# A minibinder against an SDR family oxidoreductase

The binder covers a largely nonpolar surface on an SDR family oxidoreductase from Mycobacteriales, where helices flank an exposed β-strand. A 69-residue minibinder pairs its third strand with that strand and rests two helices on either side.

Target sequence: VVAVNYFGAVDLLVGLRPLLARGPSAALLVSSNSTTTQPGWPLELAETCLGGDEHAAADLADSYGEYASILAYPATKAALAYFVRTHAAEYVRQGIRLNAIAPGLIDTPMTQAGRTDPQLGAAMDAFLELIPAGRAGRPEEIAALAQFLLGPESGYCVGSVVFADGGLDAQQRPTDWPRPASPPEG

Starting binder: SLEDVFNAGGVYVAEDDDGDPWLVINDPGDLGLIRSKDPDLPDVAIEILRKRPEFRSVADRVEALRRAM

The predicted pose of the binder on its target:
Amino acid sequence: VVAVNYFGAVDLLVGLRPLLARGPSAALLVSSNSTTTQPGWPLELAETCLGGDEHAAADLADSYGEYASILAYPATKAALAYFVRTHAAEYVRQGIRLNAIAPGLIDTPMTQAGRTDPQLGAAMDAFLELIPAGRAGRPEEIAALAQFLLGPESGYCVGSVVFADGGLDAQQRPTDWPRPASPPEG
Amino acid sequence: SLEDVFNAGGVYVAEDDDGDPWLVINDPGDLGLIRSKDPDLPDVAIEILRKRPEFRSVADRVEALRRAM
């Protein structure tokens, strides 16, 4: 079920939290630029995941019928970013820094196989043309970002969601953030 | 190394040059990356993953990689 991607990652992090609190530690959740590039993913599913009711999230995803996987993937990835945003302050008080990355298209053996596929290759070439950087990202570029965010030199990065997508999110949502903050809820 | 995991995907359990354990679960589901100074990190992660039947095979892979080190 699609909720496995969110609840599996969150269960692991939450279960590890007592260990992580024993000393300085960091966790990095993997979101996706699909929250930007795939239209119409259901915000309600992301909010249901964030609320913690796995059964309700699974039922809601199943209600989408044949579109369940397509819609739920970006929604669960958005929920992971929301988890970081909503919980990072609480975690850092225990010495645990939470951040997320939102990778775009990354050039791996799997994506290279897709590019040579007669049916998928044309779609991937079209997506590549949309990327402002003009290329897929390299695995070492994502690894370097992850190493920075998990390491000691990023000690002041708490609750950040970092897009590594060649400019796609900035192109599509240039002023979606920052916005004036809402008043705090009491 | 972390570069190898992001190049090939999958699961990585190792210690960095300072002896700090790293846990990377990049497939399936991109369960995340965690760095801690606590040496119990892999064993506790395995215990948590095994509580969910859908992650039992991932837990077995983490255990196998740890034992190979």
């Amino acid at each position: 079920v699609v909720a496995v991607n969110y609840f599996g990652a969150v269960d692991l992090l939450v279960g590890l939290r007592p260990l992580l609190a024993r000393g300085p530690s960091a966790a990095l959740l993997v979101s996706s630029n699909s929250t930007t590039t795939q239209p119409g993913w259901p915000l309600e599913l992301a909010e249901t995941c964030l609320g913690g009711d796995e059964h309700a999230a699974a039922d809601l995803a199943d209600s989408y019928g044949e579109y369940a996987s397509i819609l739920a993937y970006p929604a669960t990835k958005a929920a992971l970013a929301y988890f970081v945003r909503t919980h990072a302050a609480e975690y850092v008080r225990q010495g645990i820094r939470l951040n997320a990355i939102a990778p775009g298209l990354i050039d791996t053996p799997m994506t290279q196989a897709g590019r040579t596929d007669p049916q998928l290759g044309a779609a991937m070439d079209a997506f590549l043309e949309l990327i402002p950087a003009g290329r897929a990202g390299r695995p070492e570029e994502i690894a370097a970002l992850a190493q920075f965010l998990l390491g000691p030199e990023s000690g002041y990065c708490v609750g950040s969601v970092v897009f590594a997508d060649g400019g796609l999110d900035a192109q599509q949502r240039p002023t979606d953030w920052p916005r004036p903050a809402s008043p705090p809820e009491g | 190394s972390l570069e190898d995991v992001f190049n090939a995907g999958g699961v990585y359990v190792a210690e960095d040059d300072d002896g700090d354990p790293w846990l990377v679960i990049n497939d399936p589901g991109d369960l995340g990356l965690i760095r801690s100074k606590d040496p119990d990190l892999p064993d506790v992660a395995i215990e948590i993953l095994r509580k969910r039947p859908e992650f039992r095979s991932v837990a077995d892979r983490v255990e196998a990689l740890r034992r190979a080190m």

All structures and binding outcomes here are computed, and none is confirmed by measurement. Each variant changes the current lead, initially the starting binder, and is compared with it.

## The paired strand and flanking helices

The first variant changes arginine 35 to isoleucine. The arginine makes a backbone hydrogen bond with target Ala26 and lies against target Leu150. The predicted verdict is a large loss. No reliable bound arrangement emerges, suggesting that a short, branched hydrocarbon cannot replace this long, polar side chain.

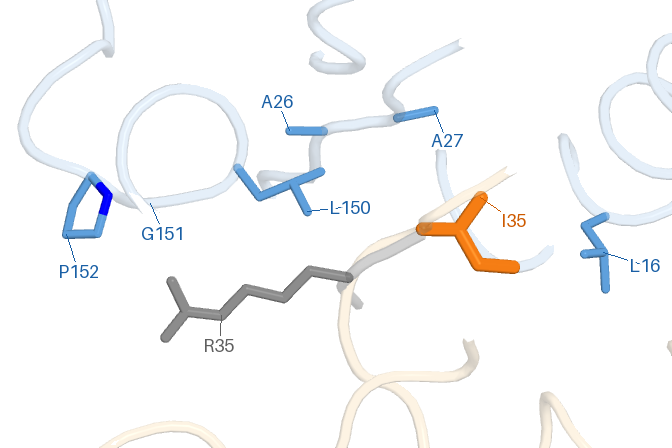
Arginine 35 to isoleucine near target Ala26 and Leu150, with the old side chain gray, the new one orange and target residues blue. Here and below, any dashes link polar atoms that lie close in one sampled model; a bond that most other predictions lack is treated as absent in the text.

The next combines isoleucine 48 to valine, glutamate 54 to glutamine and phenylalanine 55 to threonine. On the target, the isoleucine touches Leu12, Gly15 and Leu16, the glutamate approaches the like-charged Glu54, and the phenylalanine covers Val4 and Gly8. Were the binder to adopt these changes, predicted binding would stay about the same. The valine loses target Leu16, the threonine only grazes target Gly8, and the glutamine meets target Ala3 and Val4. Relieved repulsion may offset lost packing. The lead stands.

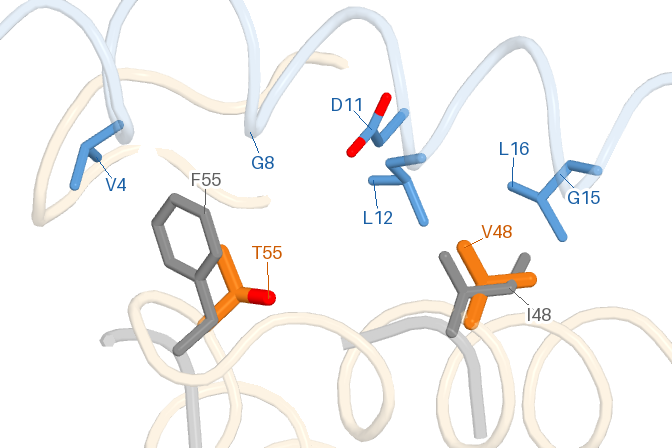
Isoleucine 48 to valine and phenylalanine 55 to threonine near target Val4, Gly8, Leu12 and Leu16.

Another variant changes leucine 33 to arginine, valine 44 to leucine and arginine 52 to glutamine. The leucine contacts target Leu28 and Leu150, and the valine target Leu16 and Leu19. The arginine touches target Phe7 and forms salt bridges with target Asp11 and Glu54. The modelled interface binds far worse, with no dependable placement. Burying a charge or removing salt bridges could each contribute.

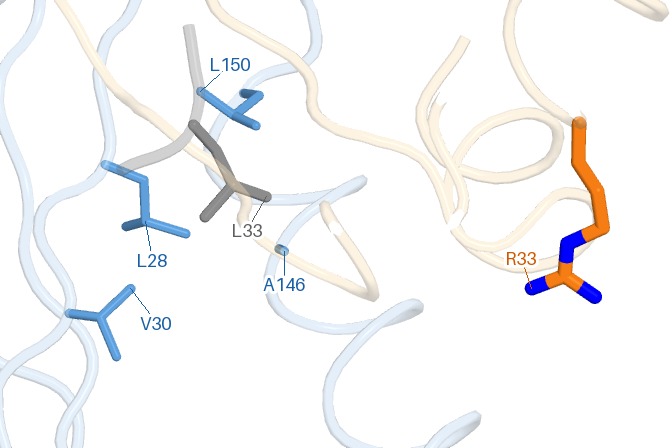
Leucine 33 to arginine, overlaid on the earlier design's pose near target Leu28 and Leu150.

Phenylalanine 6 to methionine replaces a ring resting on target Pro139, Ile142, Ala143 and Ala146. The change leaves predicted affinity essentially unaltered and is not kept. Methionine misses Ala146 but reaches the others, so a flexible nonpolar chain apparently suffices.

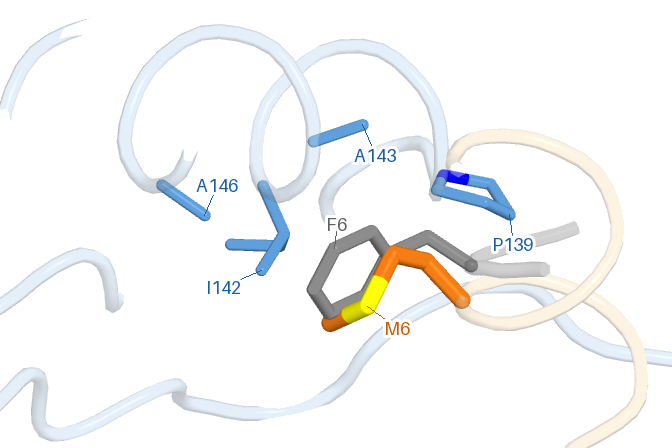
Phenylalanine 6 to methionine beside target Pro139, Ile142, Ala143 and Ala146.

Arginine 52 to phenylalanine alters only the residue bridging target Asp11 and Glu54. This variant behaves as a severely compromised binder in the prediction. It finds no convincing position, probably because a ring cannot pair with those carboxylates.

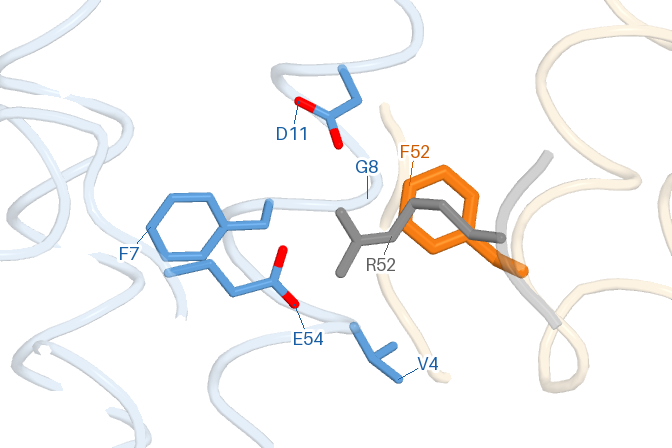
Arginine 52 to phenylalanine near target Phe7, Asp11 and Glu54.

Phenylalanine 6 to tyrosine comes with asparagine 7 to leucine and arginine 35 to asparagine. The first two original residues share target Pro139, while the arginine meets target Ala26 and Leu150. The expected grip is looser than before. The tyrosine shifts toward target Ile106, keeping only Ile142 of its former partners, while the other positions retain their contacts. No single change can be blamed.

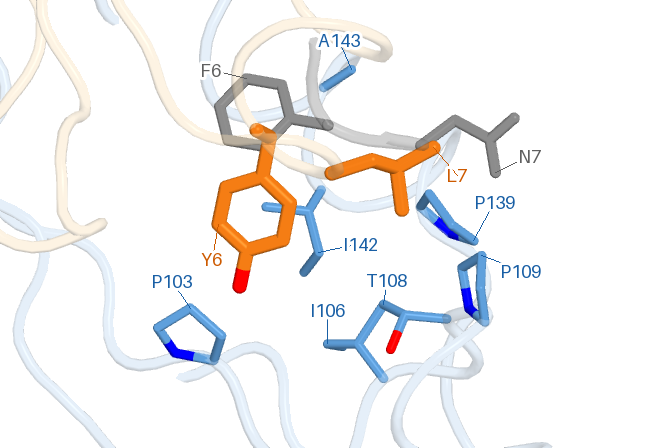
Phenylalanine 6 to tyrosine and asparagine 7 to leucine near target Ile106, Pro139 and Ile142.

## The strand and its surroundings

Glycine 32 to isoleucine adds a side chain where the binder only brushes target Leu28. The computed verdict is a large gain, and this variant becomes the current lead. The isoleucine reaches target Leu13 and Leu29, probably filling a vacant hydrophobic space, and its branched shape suits a strand. Elsewhere, binder Asp40 loses its salt bridge with target Arg22.

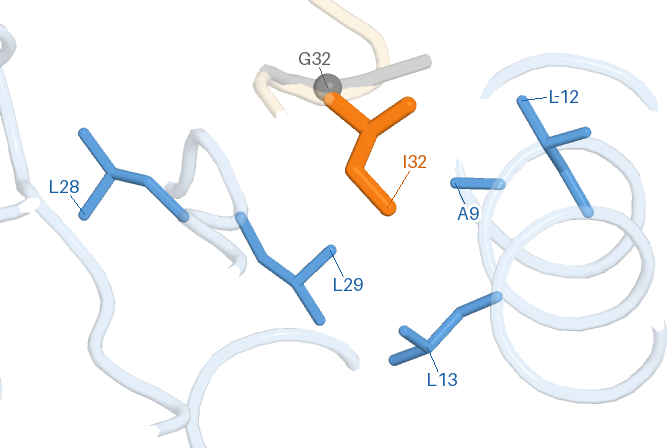
Glycine 32 to isoleucine among target Leu13, Leu28 and Leu29.

Arginine 35 to leucine replaces a residue that now also hydrogen-bonds to the backbone of target Leu150, despite lying near the like-charged target Arg97. With this change, predicted binding would fall sharply. Leucine preserves strand pairing and nonpolar contact but loses that additional bond, which suggests that arginine's polar tip matters.

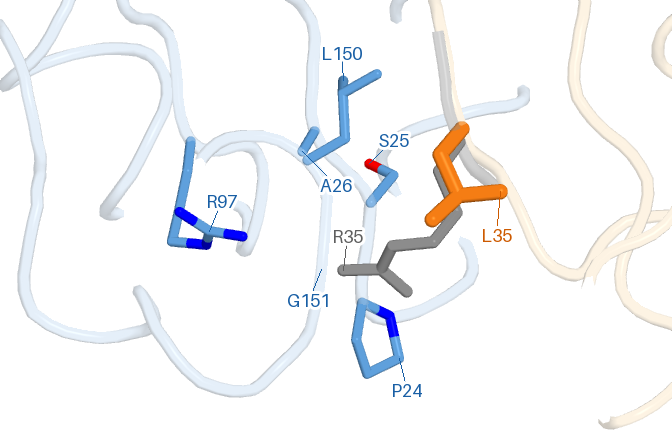
Arginine 35 to leucine near target Ala26, Arg97 and Leu150.

Leucine 2 to tyrosine enlarges a residue touching target Ala143. The modelled interface binds worse. Tyrosine reaches target Gln147, but binder Trp22 loses that same partner, so the ring may displace a useful neighbor.

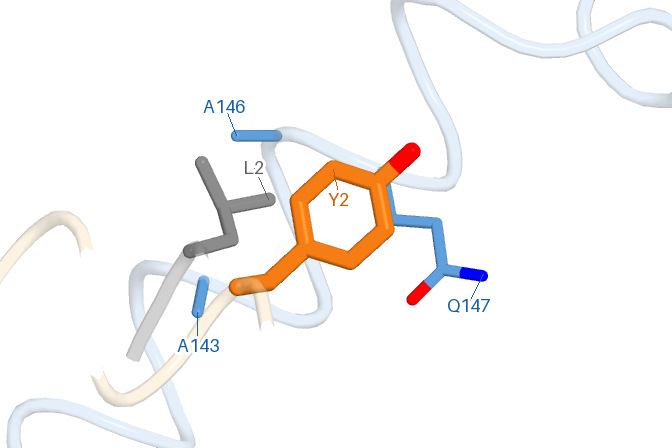
Leucine 2 to tyrosine beside target Ala143 and Gln147.

Isoleucine 32 to glutamate puts a charge at the position contacting target Leu13 and Leu29. The change greatly decreases predicted affinity. Glutamate leaves both leucines and contacts target Ala9, consistent with a site that cannot compensate a buried charge.

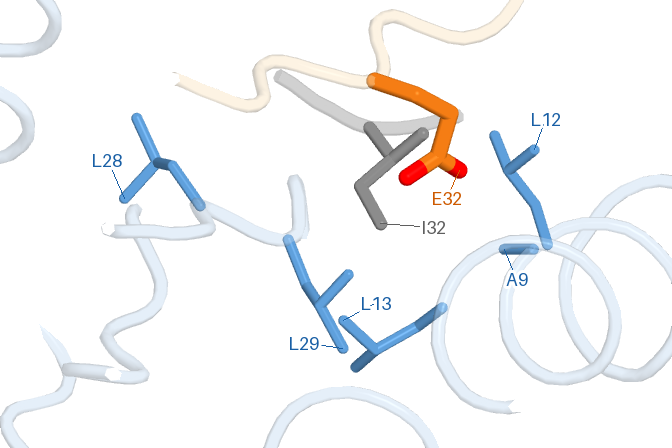
Isoleucine 32 to glutamate near target Ala9, Leu13 and Leu29.

## The rim and helix 2

Aspartate 40 to tyrosine alters a residue at the fringe of target Leu19 and Arg22. The variant is computed to be roughly equivalent to the current lead, which stays. Tyrosine merely skims Leu19, so this position probably contributes little.

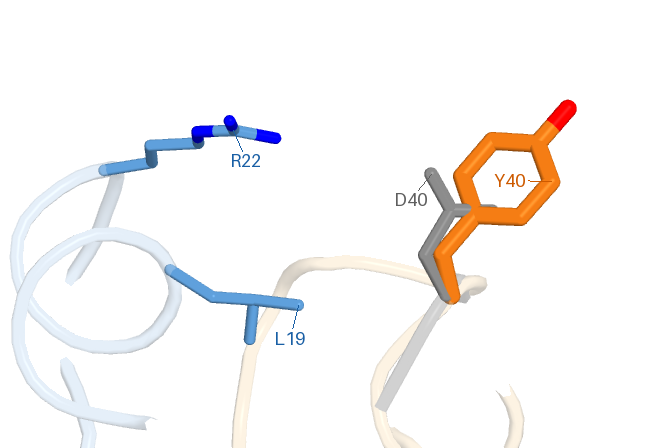
Aspartate 40 to tyrosine near target Leu19 and Arg22.

Tryptophan 22 to phenylalanine shrinks the ring lying against target Gln147 and Leu150. The predicted hold is weaker. Phenylalanine makes no persistent target contact, apparently lacking the reach.

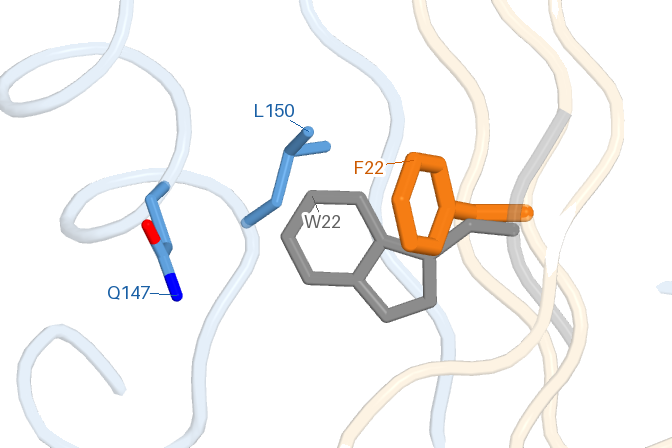
Tryptophan 22 to phenylalanine near target Gln147 and Leu150.

Leucine 49 to glutamate replaces a partner of target Leu12. The calculation indicates a large loss, with no well-defined complex. A carboxylate probably suits this nonpolar helix face poorly.

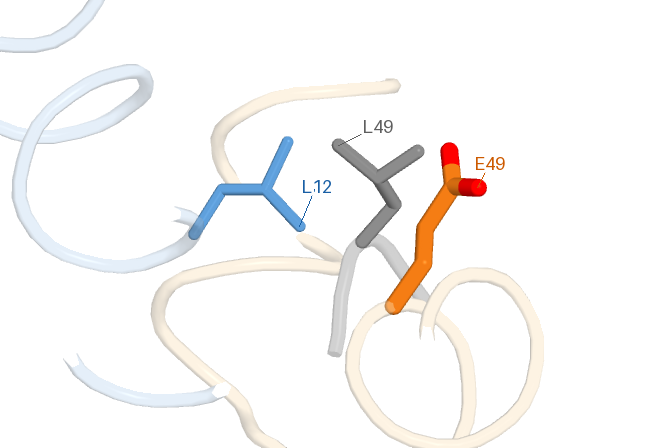
Leucine 49 to glutamate beside target Leu12.

## Along strand 3 and neighboring contacts

Glycine 29 to arginine accompanies leucine 31 to aspartate and leucine 33 to glutamine. The first two positions touch the target only lightly, while binder Leu33 contacts target Leu28 and Leu150. Together, these changes would make predicted binding much weaker. The arginine reaches target Val4 and the aspartate forms a salt bridge with target Lys77, but the glutamine retains only its backbone bond. Binder Leu2, Phe6 and Trp22 also lose contacts, so the new polar interactions may come at the expense of the wider fit.

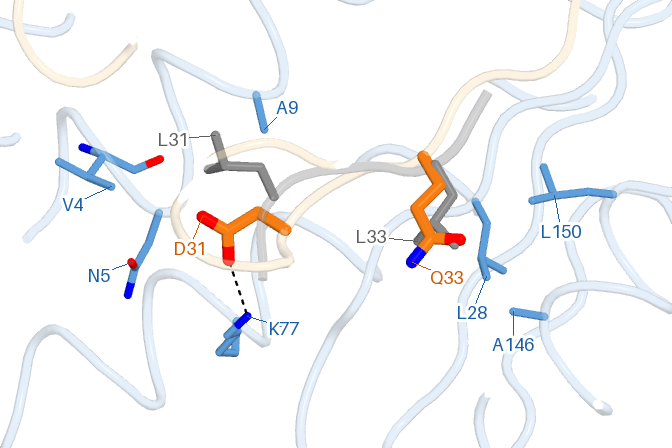
Leucine 31 to aspartate and leucine 33 to glutamine near target Leu28, Lys77 and Leu150.

The next variant combines isoleucine 34 to tryptophan, serine 36 to glutamate and isoleucine 48 to tyrosine. On the target, the first isoleucine touches Leu20, the serine grazes the region around Pro24, and the second isoleucine meets Leu12, Gly15 and Leu16. The interface is predicted to bind far worse. No credible arrangement appears, perhaps because two large rings crowd the helix face.

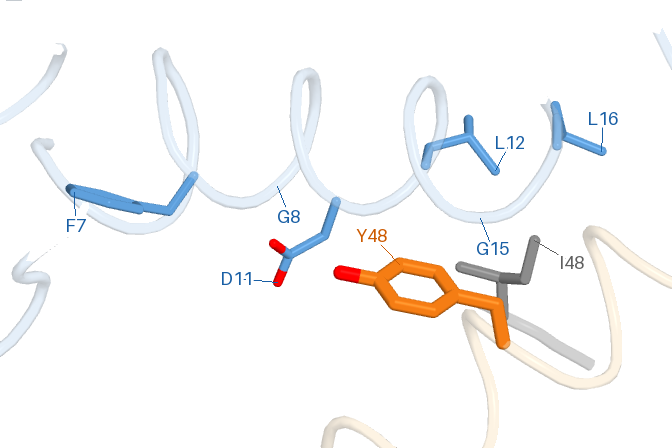
Isoleucine 48 to tyrosine, overlaid on the earlier design's pose near target Leu12, Gly15 and Leu16.

Leucine 33 to alanine trims the side chain against target Leu28 and Leu150. The change increases predicted affinity and joins the current lead. Only the backbone bond with Leu28 remains. The contacts do not explain the gain, though a smaller residue might let the strands settle more comfortably.

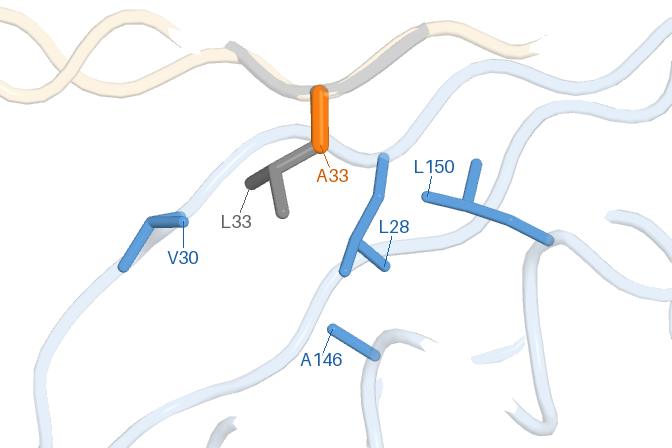
Leucine 33 to alanine near target Leu28 and Leu150.

Asparagine 7 to alanine comes with aspartate 30 to leucine and leucine 31 to alanine. The asparagine touches target Pro139, the aspartate now has no lasting partner, and the leucine skims target Leu29 and Val30. The variant behaves as an improved binder in the model, and all three changes are carried forward. Binder Ala7 keeps target Pro139, binder Leu30 covers target Gly8 and Ala9, and binder Ala31 meets target Val30. Exchanging an idle charge for nonpolar contact may help, but no change is tested alone.

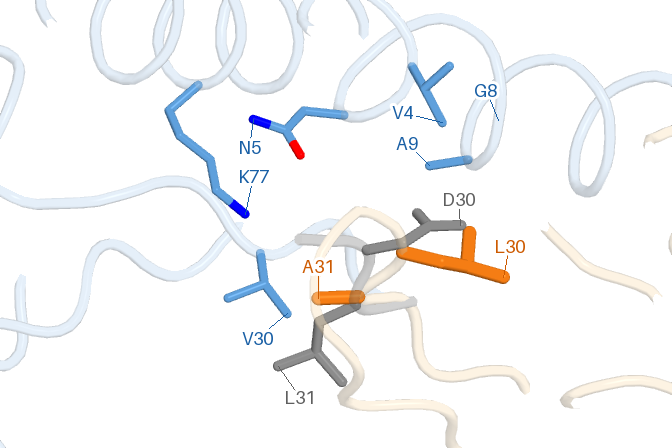
Aspartate 30 to leucine and leucine 31 to alanine near target Gly8, Ala9 and Val30.

Phenylalanine 6 to valine is combined with isoleucine 32 to tyrosine and arginine 35 to tyrosine. The original residues engage, respectively, the target's Pro139 patch, its Ala9 and Leu29, and its Ala26 and Leu150. The predicted grip is much looser. Binder Tyr32 adds target Leu12 and Leu13, but the valine misses target Ala146 and binder Tyr35 loses target Leu150. Removing the arginine may account for much of this, given the earlier single changes.

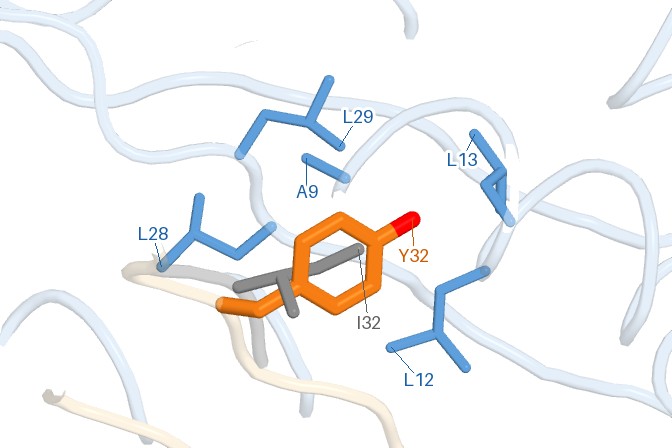
Isoleucine 32 to tyrosine among target Ala9, Leu12, Leu13 and Leu29.

## The complete interface

The best design carries Ala7, Leu30, Ala31, Ile32 and Ala33. It is predicted to bind far better than the starting binder, with a confidently modelled interface.

Final binder: SLEDVFAAGGVYVAEDDDGDPWLVINDPGLAIAIRSKDPDLPDVAIEILRKRPEFRSVADRVEALRRAM

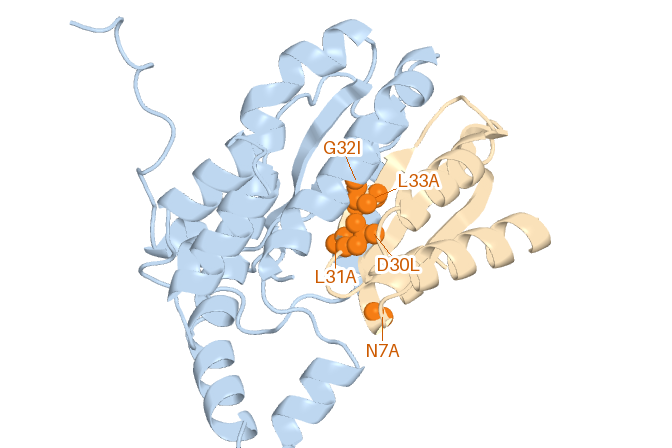
The final complex, with the target pale blue, the binder pale orange and side chains differing from the start as orange spheres.

The predictions favor a strand hydrogen-bonded to target Ala26 and Leu28, with carefully sized side chains. Binder position 32 prefers nonpolar isoleucine to glycine or glutamate, whereas position 33 prefers alanine to leucine. Leucine at 30 and alanine at 7 and 31 are favored as a group.

Around that strand, the models favor binder Trp22 reaching target Gln147 and Leu150, leucine over tyrosine at position 2, and phenylalanine or methionine at position 6. Binder helix 2, notably Leu49, should present nonpolar side chains to the target's leucines. Two binder arginines are worth retaining: Arg35 beside target Leu150, and Arg52 against target Asp11 and Glu54. The predictions argue against making either arginine hydrophobic, placing negative charge at binder position 32 or 49, or assuming that more contact always means a better fit.